The starting design was a 126-residue nanobody against a bacterial antitoxin of the HigA family. The target sequence shown may be only one domain of that protein.

Target: MSMYNPPHPGQFIKEVYLEELGISEREVAHKLKVAPSTFHRLVAGKISLTPEMALRLSKTLGRTPES

Starting nanobody: QVQLVESGGGLVQAGGSLRLSCAVSGRLFRAMFVGWFRQAPGKEREFVAGINPSGSTTYVADSAKGRFTISRDNAKNSVYLQMDSLKPEDTALYYCAAILFPVSGTYYDEKYYAYWGQGTQVTVSS

Here is the predicted structure of the unmutated complex.
């Protein structure tokens, strides 16, 4: 069972960076040092969220000032 | 930045109760899975309890089932661990920790928690 219950982890990731932090998909990809196309595919659900990437994303977004 | 601060630890007699609090900064709290870990002297840190973002699902380690209850108050950005029927073996440093993007099967494993408090001591005397 998932630790929380979103319909898709990419949708939840997008809600965090856009709704809560107010930054673009491109800015997140830059902060993660991943290709914008790779991050887009993650958010769109075209590739899986690995535990390593989830941890990196958490650390990256947890450091971003909230607007 | 996300910051976690535990409080509520102390000395209590066996059979007693304590309530631990974890205050989490910022608006990302409502999206986080929050867990409690503990570390007794000479032992590895172990998962105690966890709660999903909505508070609808909780997890409690076998050693604490029926005695510990985890809850959250999203209006206060806080998670609580109610510890009843305490035993000397519950003596430990208790940490709250959080995951923003949990992946299935990761919530028992401390290495996947991105955010950690500094811990609050619980001591249960005989």
């Amino acid at each position: 069972m998932s630790m929380y219950n979103p319909p898709h982890p990419g949708q939840f990731i997008k809600e965090v960076y856009l709704e809560e932090l107010g930054i673009s998909e491109r800015e997140v990809a830059h902060k993660l040092k991943v290709a914008p196309s790779t991050f887009h595919r993650l958010v769109a659900g075209k590739i899986s969220l690995t535990p390593e990437m989830a941890l990196r994303l958490s650390k990256t977004l947890g450091r971003t000032p909230e607007s | 930045q996300v910051q976690l601060v535990e409080s509520g630890g102390g000395l209590v007699q066996a059979g007693g109760s304590l309530r631990l609090s974890c205050a989490v900064s910022g608006r990302l709290f409502r999206a986080m899975f929050v867990g409690w870990f503990r570390q007794a002297p000479g032992k590895e840190r172990e998962f105690v309890a966890g709660i999903n973002p909505s508070g609808s699902t909780t997890y409690v380690a076998d050693s604490a089932k029926g005695r510990f209850t985890i809850s959250r108050d999203n209006a206060k950005n806080s998670v609580y661990l109610q510890m009843d029927s305490l035993k000397p073996e519950d003596t430990a440093l208790y940490y709250c920790a959080a995951i923003l993007f949990p992946v299935s099967g990761t919530y028992y494993d401390e290495k996947y928690y991105a955010y950690w408090g500094q811990g609050t001591q619980v001591t249960v005397s005989s």

Residues are numbered sequentially along each chain, without an antibody numbering scheme. Structures and outcomes alike came from computational prediction, and nothing was measured.

The nanobody sat against a largely helical face of the target. From CDR3, F101 lay among the target's F12, I13, V16, L57, S58 and L61, while V103, T106 and Y112 gathered around target P51, and Y115 hydrogen-bonded to the backbone of target S58. From CDR1, R27 and R30 formed salt bridges with target E20, and L28 rested against the same glutamate. Each step changed the best design so far, called the parent, and was compared with it.

## Step 1: Positions 28 and 30

With L28→Y and R30→K, predicted binding worsened. In the parent, L28 lay against target E20 and made a backbone hydrogen bond to target E66, while R30 paired with E20. The variant could not be placed with confidence, so its contacts were unknown. Tyrosine may have been too bulky, or lysine a poorer partner for the glutamate. The starting design remained the parent.

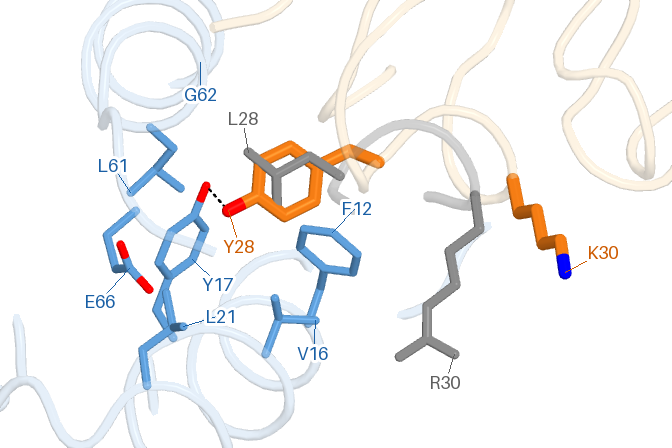
L28→Y and R30→K near target V16, Y17, L21 and L61, with old side chains in gray, new ones in orange and target residues in blue. Dashes in these pictures mark polar contacts in a single prediction; some don't hold up in repeat predictions, and the text doesn't count them.

## Step 2: Positions 53 and 99

As a result of P53→A and I99→T, predicted affinity increased. In CDR3, I99 had made no consistent contact, but T99 hydrogen-bonded to target S58. Threonine keeps isoleucine's branched shape and adds a hydroxyl suited to a serine partner, which plausibly explained the gain. In CDR2, P53 had only grazed target Y4, and A53 had no lasting contact. CDR1 also adjusted, with L28 moving from target E20 to L61. Both substitutions were carried forward.

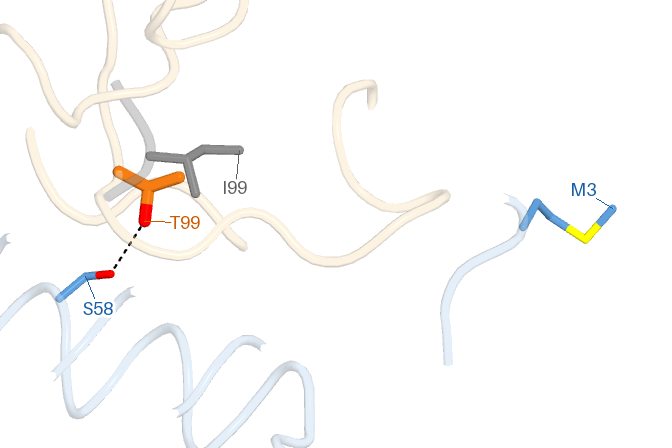
I99→T with target M3 and S58.

## Step 3: Positions 52, 53 and 102

The variant carrying N52→S, A53→P and P102→N came out lower in predicted affinity. Binder positions 52 and 102 had no regular contact before or after. The restored P53 touched target F12, but R27 lost its hydrogen bonds to the backbone of target E66 and S67, and L28 left S67. Changes in loop shape may have weakened that edge of the interface. The parent was kept.

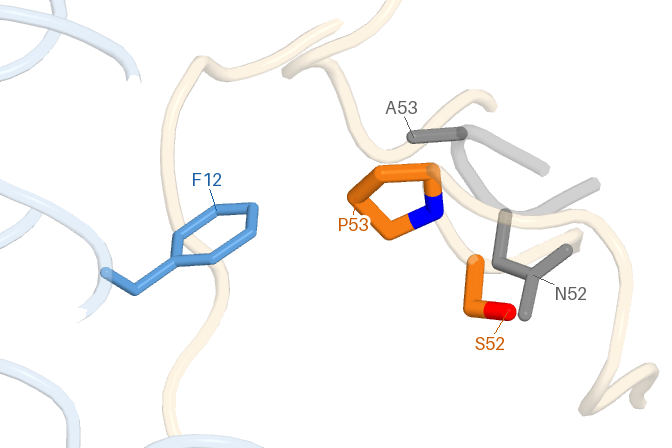
A53→P and N52→S with target F12.

## Step 4: Positions 54 and 110

For binding to the target, S54→V with E110→P was predicted to be detrimental. V54 brushed target Y4 and N5, where serine had made no steady contact, and position 110 stayed out of contact. A31 and F101 gained contacts with target F12 and P9, respectively. However, R27 again lost its bonds to target E66 and S67, and L28 left target L21. Those indirect losses may have outweighed the gains, and neither substitution was kept.

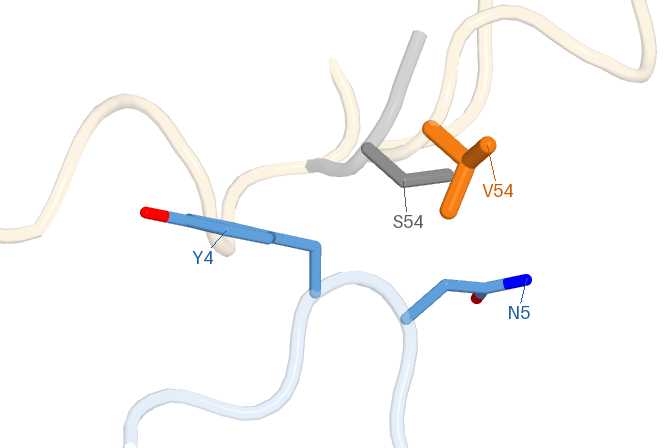
S54→V with target Y4 and N5.

## Step 5: Positions 26, 28 and 100

Predicted binding with G26→K, L28→M and L100→V worsened sharply, and no reliable pose emerged. G26 had barely reached target S67, but both leucines were well engaged: L28 with target Y17, L21, L61 and S67, and L100 with target Y17, S58 and L61. Flexible methionine and shorter valine may have fitted this largely hydrophobic surface less well, though the lysine could also have contributed. The parent stood.

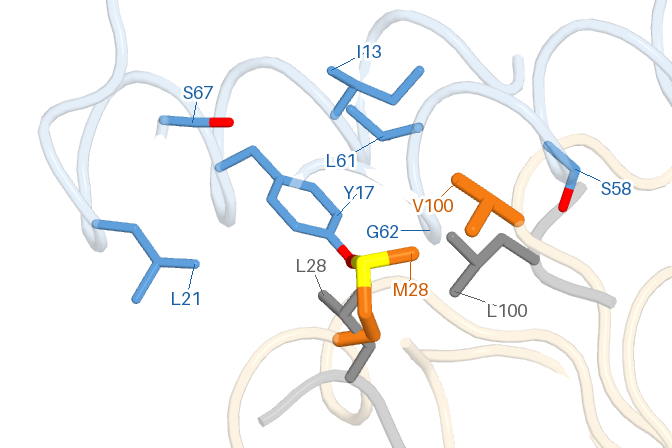
L28→M and L100→V near target Y17, L21, S58 and L61.

## Step 6: Positions 31, 54 and 104

Following A31→S, S54→V and S104→P, computed affinity rose. In CDR1, A31 had rested on target Y17 and bonded to it through the backbone, whereas S31 only skimmed target F12, V16 and E20. V54 grazed target Y4, position 104 remained out of contact, and L28 lost target L61. The contacts did not explain the gain, although proline might have stiffened CDR3 in a useful shape. This variant became the parent.

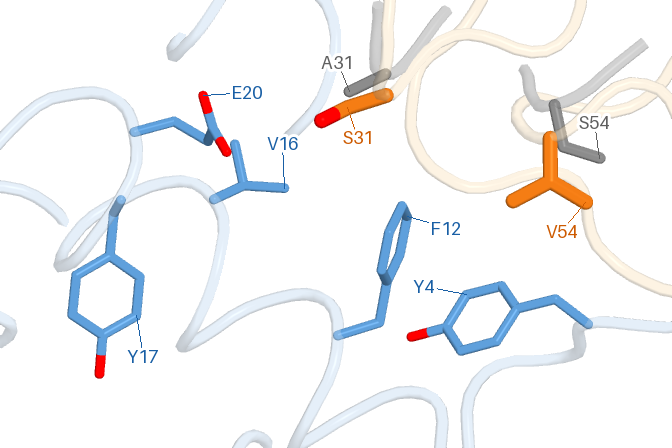
A31→S and S54→V with target Y4, F12, V16, Y17 and E20.

## Step 7: Positions 28, 52 and 100

The combination of L28→I, N52→Q and L100→N registered a steep fall in predicted affinity. The parent's L28 had lain on target L21 and S67, and its L100 on target S58 and L61, while N52 had no steady partner. The variant's placement was uncertain. Asparagine is close to leucine in size but polar, a likely mismatch beside target L61, and isoleucine branches closer to the backbone than leucine. None was retained.

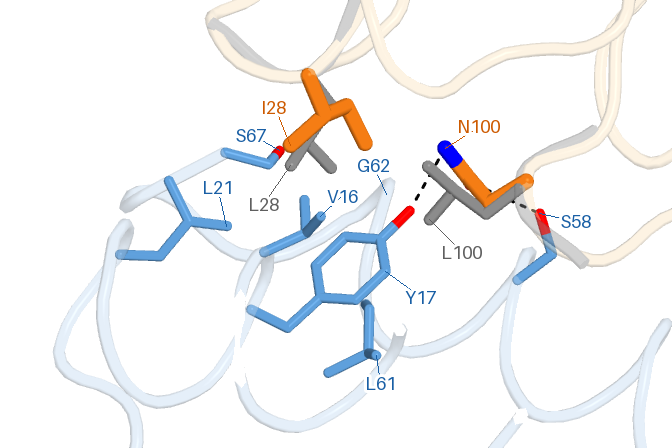
L100→N and L28→I near target L21, S58, L61 and S67.

## Step 8: Positions 27, 101 and 115

Together, R27→K, F101→K and Y115→N were predicted to be highly detrimental to binding, leaving no trustworthy pose. R27 had bonded to the backbone of target E66 and S67. F101 had filled the hydrophobic patch around target F12, I13, L57 and L61, and Y115 had lain along target S58, K59, G62 and R63, bonding to their backbone. Burying a charged lysine in F101's place would be costly, but three well-connected residues had changed at once. The parent was unchanged.

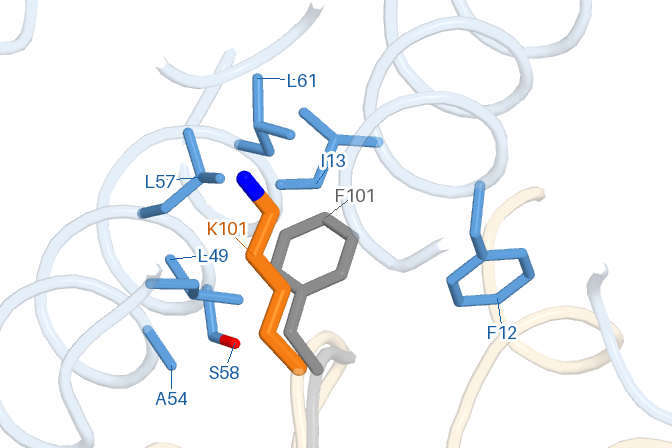
F101→K, with the variant laid onto the parent's pose, among target F12, I13, L57 and L61.

## Step 9: Positions 54, 106 and 112

Modelled binding with V54→L, T106→S and Y112→G became much worse. T106 and Y112 had both pressed on target P51; S106 lost that contact, and G112 barely reached target L55. L54 gave up valine's light touch on target Y4, the pose shifted, and F101 lost target V16. Aromatic rings stack well against proline, so removing the tyrosine probably took away a support for CDR3. The variant was dropped.

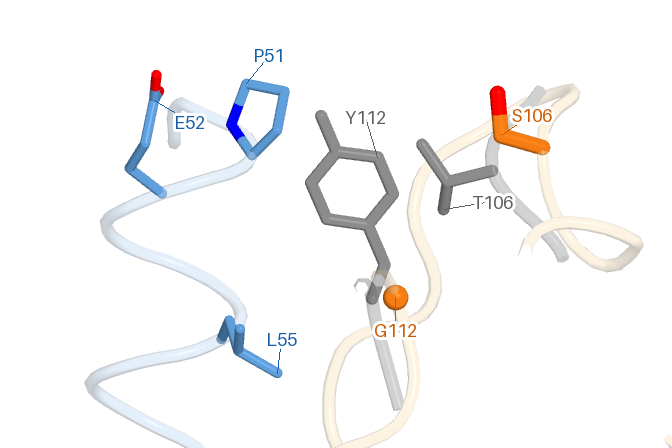
Y112→G and T106→S with target P51, E52 and L55.

## Step 10: Positions 54 and 100

As a result of V54→W and L100→S, expected affinity decreased greatly, and the complex could not be modelled confidently. V54 had been peripheral, near target Y4, whereas L100 had covered target S58 and L61. Small, polar serine would leave that surface poorly covered, though the large tryptophan might also have interfered. The parent stayed.

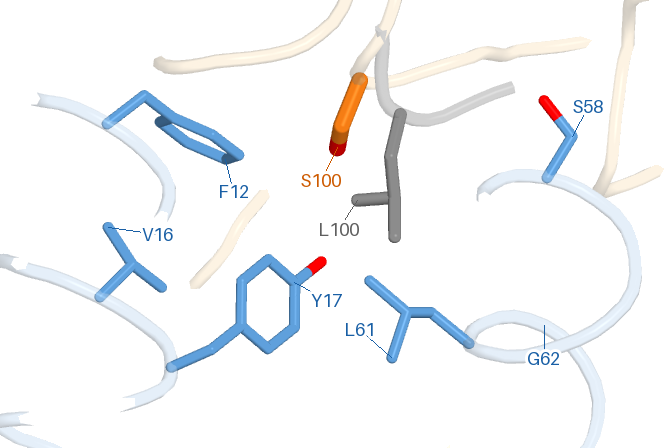
L100→S near target F12, V16, S58 and L61.

## Step 11: Positions 26, 28 and 31

With G26→H, L28→V and S31→E, the affinity prediction was far down. No dependable pose was found, so only the parent's contacts offered clues. Valine may have been too short to replace L28 against target L21 and S67, and glutamate at binder position 31 would have put negative charge near target E20. Histidine also added bulk where G26 had just reached target S67. All three were discarded.

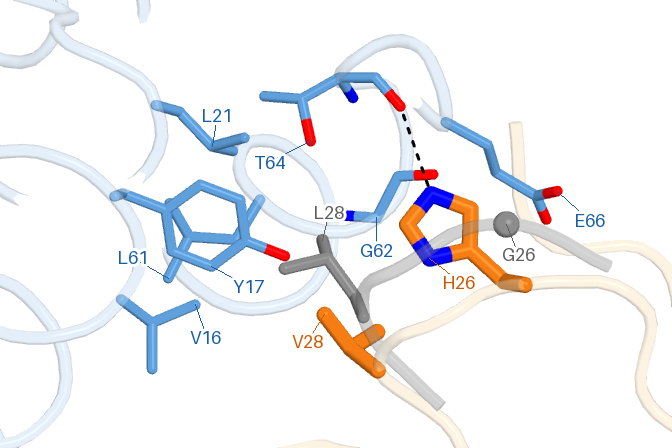
L28→V and G26→H near target L21, L61, G62 and E66.

## Step 12: Positions 31, 54 and 100

For modelled binding, S31→A, V54→S and L100→A proved strongly detrimental. A31 settled on target F12, and S54 lost touch with target Y4. A100 kept its contact and backbone hydrogen bond with target S58 but no longer reached L61. The pose shifted, and R30 lost its salt bridge to target E20. Since the first two substitutions restored residues of an earlier parent, the shortened side chain at 100 was the likeliest cause. The parent was retained.

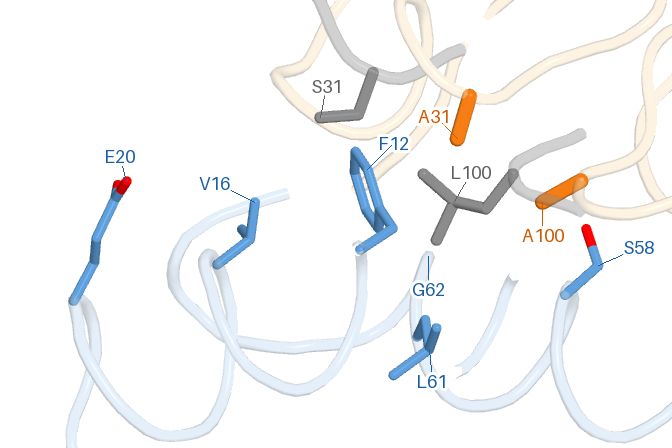
L100→A and S31→A with target F12, E20, S58 and L61.

## Step 13: Positions 31 and 100

Predicted binding with S31→Y and L100→F worsened considerably. Unlike the lightly engaged serine, Y31 packed against target M3 and F12 and hydrogen-bonded to target E20. F100 kept leucine's contacts and added target F12 and G62, but its neighbour F101 lost target V16 and L61. The extra ring may have crowded F101 out of its seat, so new contacts at one position came at another's expense. The pair was not carried forward.

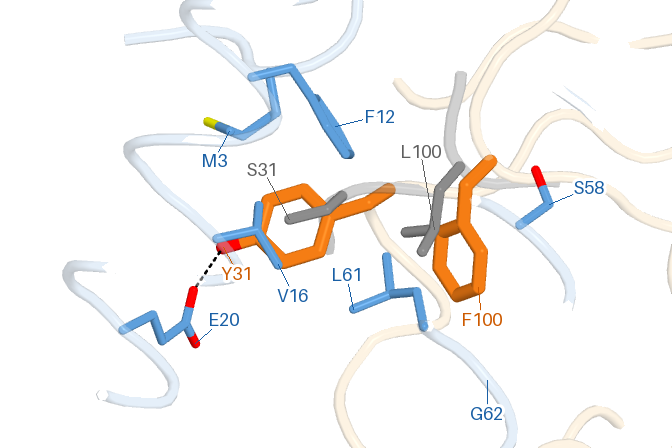
L100→F and S31→Y with target F12, V16, E20 and L61.

## Step 14: Positions 28, 56 and 103

After L28→F, S56→V and V103→Y, computed affinity fell steeply, and the binder had no convincing placement. L28 had contacted target L21 and S67, V103 had contacted target P51, and S56 had no regular partner. Either aromatic ring may have been too large for a site that had held an aliphatic side chain. The parent remained.

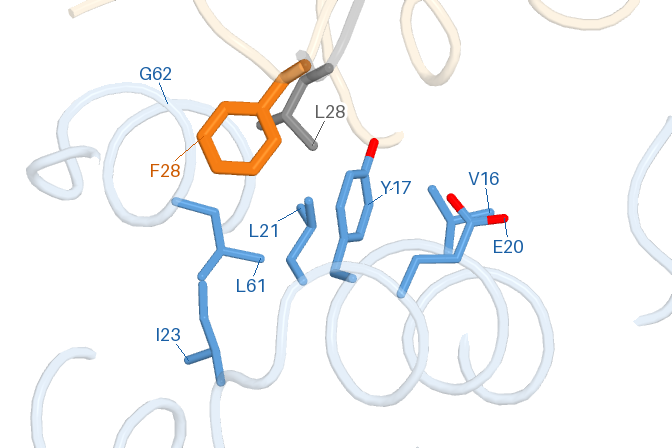
L28→F near target Y17, E20, L21 and L61.

## Step 15: Positions 26 and 27

The pair G26→Y and R27→L scored far lower in predicted affinity. Y26 traded glycine's faint contact with target S67 for packing on target G62 and a hydrogen bond to the backbone of L61. L27 still touched target L21 but lost the arginine's bonds to E66 and S67. L28, L100 and F101 all gained target Y17, yet L28 left S67 and F101 left V16. Losing the polar anchor at 27 probably mattered, and the variant was set aside.

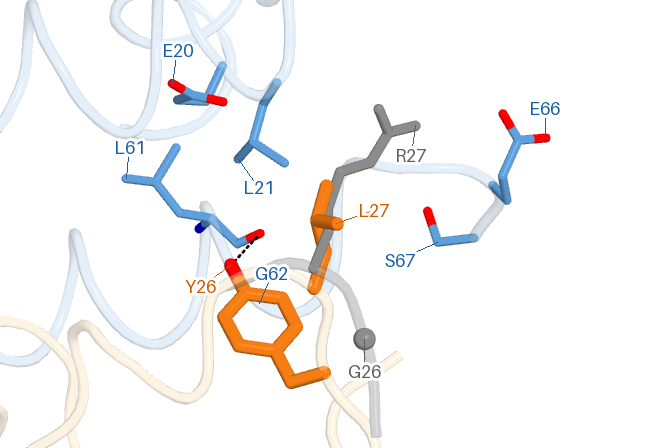
R27→L and G26→Y with target L21, L61, G62, E66 and S67.

## Step 16: Positions 28 and 54

For binding, L28→Q with V54→I was predicted to be very unfavorable. Q28 abandoned target L21 and S67, bonding instead to the backbone of target L61 and touching E66. I54 lost the light contact with target Y4. R30's salt bridge to target E20 disappeared, as did R27's bond to E66. The polar glutamine seemed to have drawn CDR1 out of position. The parent was kept.

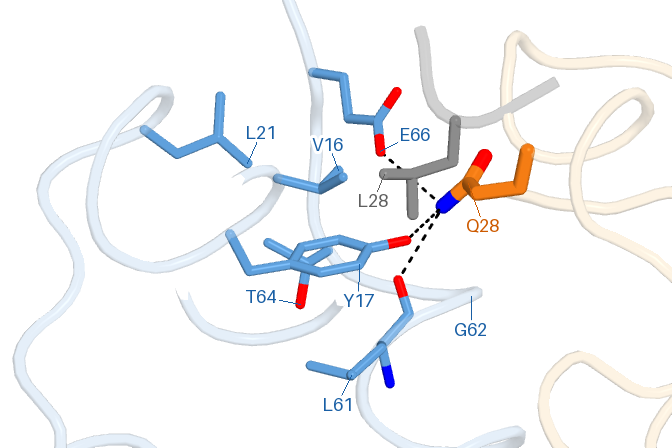
L28→Q near target L21, L61 and E66.

## Step 17: Positions 31, 110 and 112

With S31→Y, E110→P and Y112→W, predicted binding improved. Where serine had only skimmed the surface, Y31 packed on target F12, V16 and E20 and hydrogen-bonded to E20. W112 kept the contact with target P51 and extended its larger ring to E52 and L55. Position 110 still made no steady contact, and R27 regained a salt bridge with target E20. The two aromatics probably shared the gain, and Y31's presence here pointed to F100 as the trouble in step 13. All three substitutions were kept.

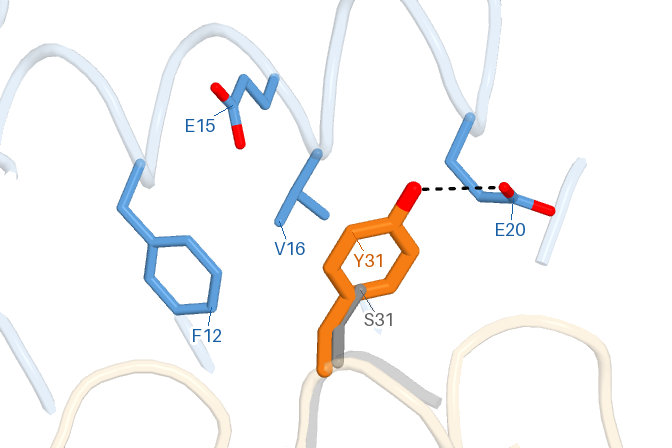
S31→Y with target F12, E15, V16 and E20.

## The final design

Step 17 gave the best design overall, with a confidently modelled interface and far better predicted binding than the start. Its net substitutions were A31→Y, P53→A, S54→V, I99→T, S104→P, E110→P and Y112→W.

Final nanobody: QVQLVESGGGLVQAGGSLRLSCAVSGRLFRYMFVGWFRQAPGKEREFVAGINAVGSTTYVADSAKGRFTISRDNAKNSVYLQMDSLKPEDTALYYCAATLFPVPGTYYDPKWYAYWGQGTQVTVSS

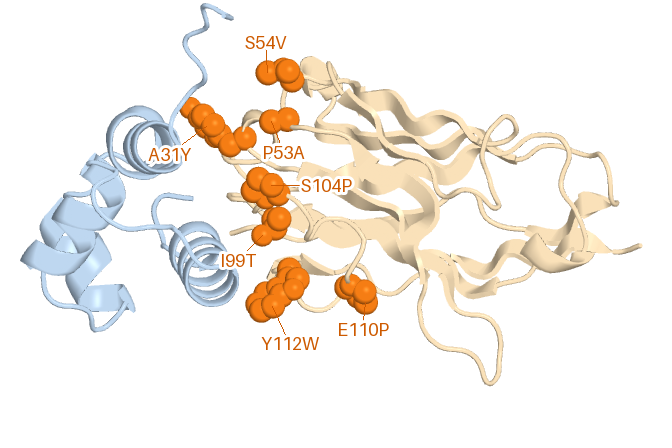
The final complex, with the target in pale blue, the binder in pale orange and side chains that differ from the start as orange spheres.

## What this target wants

The predictions favored a hydrophobic center, with binder F101 seated among target F12, I13, V16, L57 and L61, and leucines at binder positions 28 and 100. Every variant that replaced either leucine fared worse, whether the newcomer was smaller, larger, polar or similar, although other substitutions always came with it.

Around that center, they favored arginines at 27 and 30 facing target E20, and a tyrosine at 31 able both to pack and to bond to that glutamate. Along the target helix carrying S58, the preferred designs had a small hydroxyl side chain at 99, tyrosine at 115 bonding to the backbone, and a large aromatic at 112 over target P51 and L55. CDR2 made little direct contact.

The predictions argued against placing charged or polar groups in the hydrophobic center, crowding F101, stripping the side chain from 112, and accepting new contacts at the cost of CDR1's polar anchors.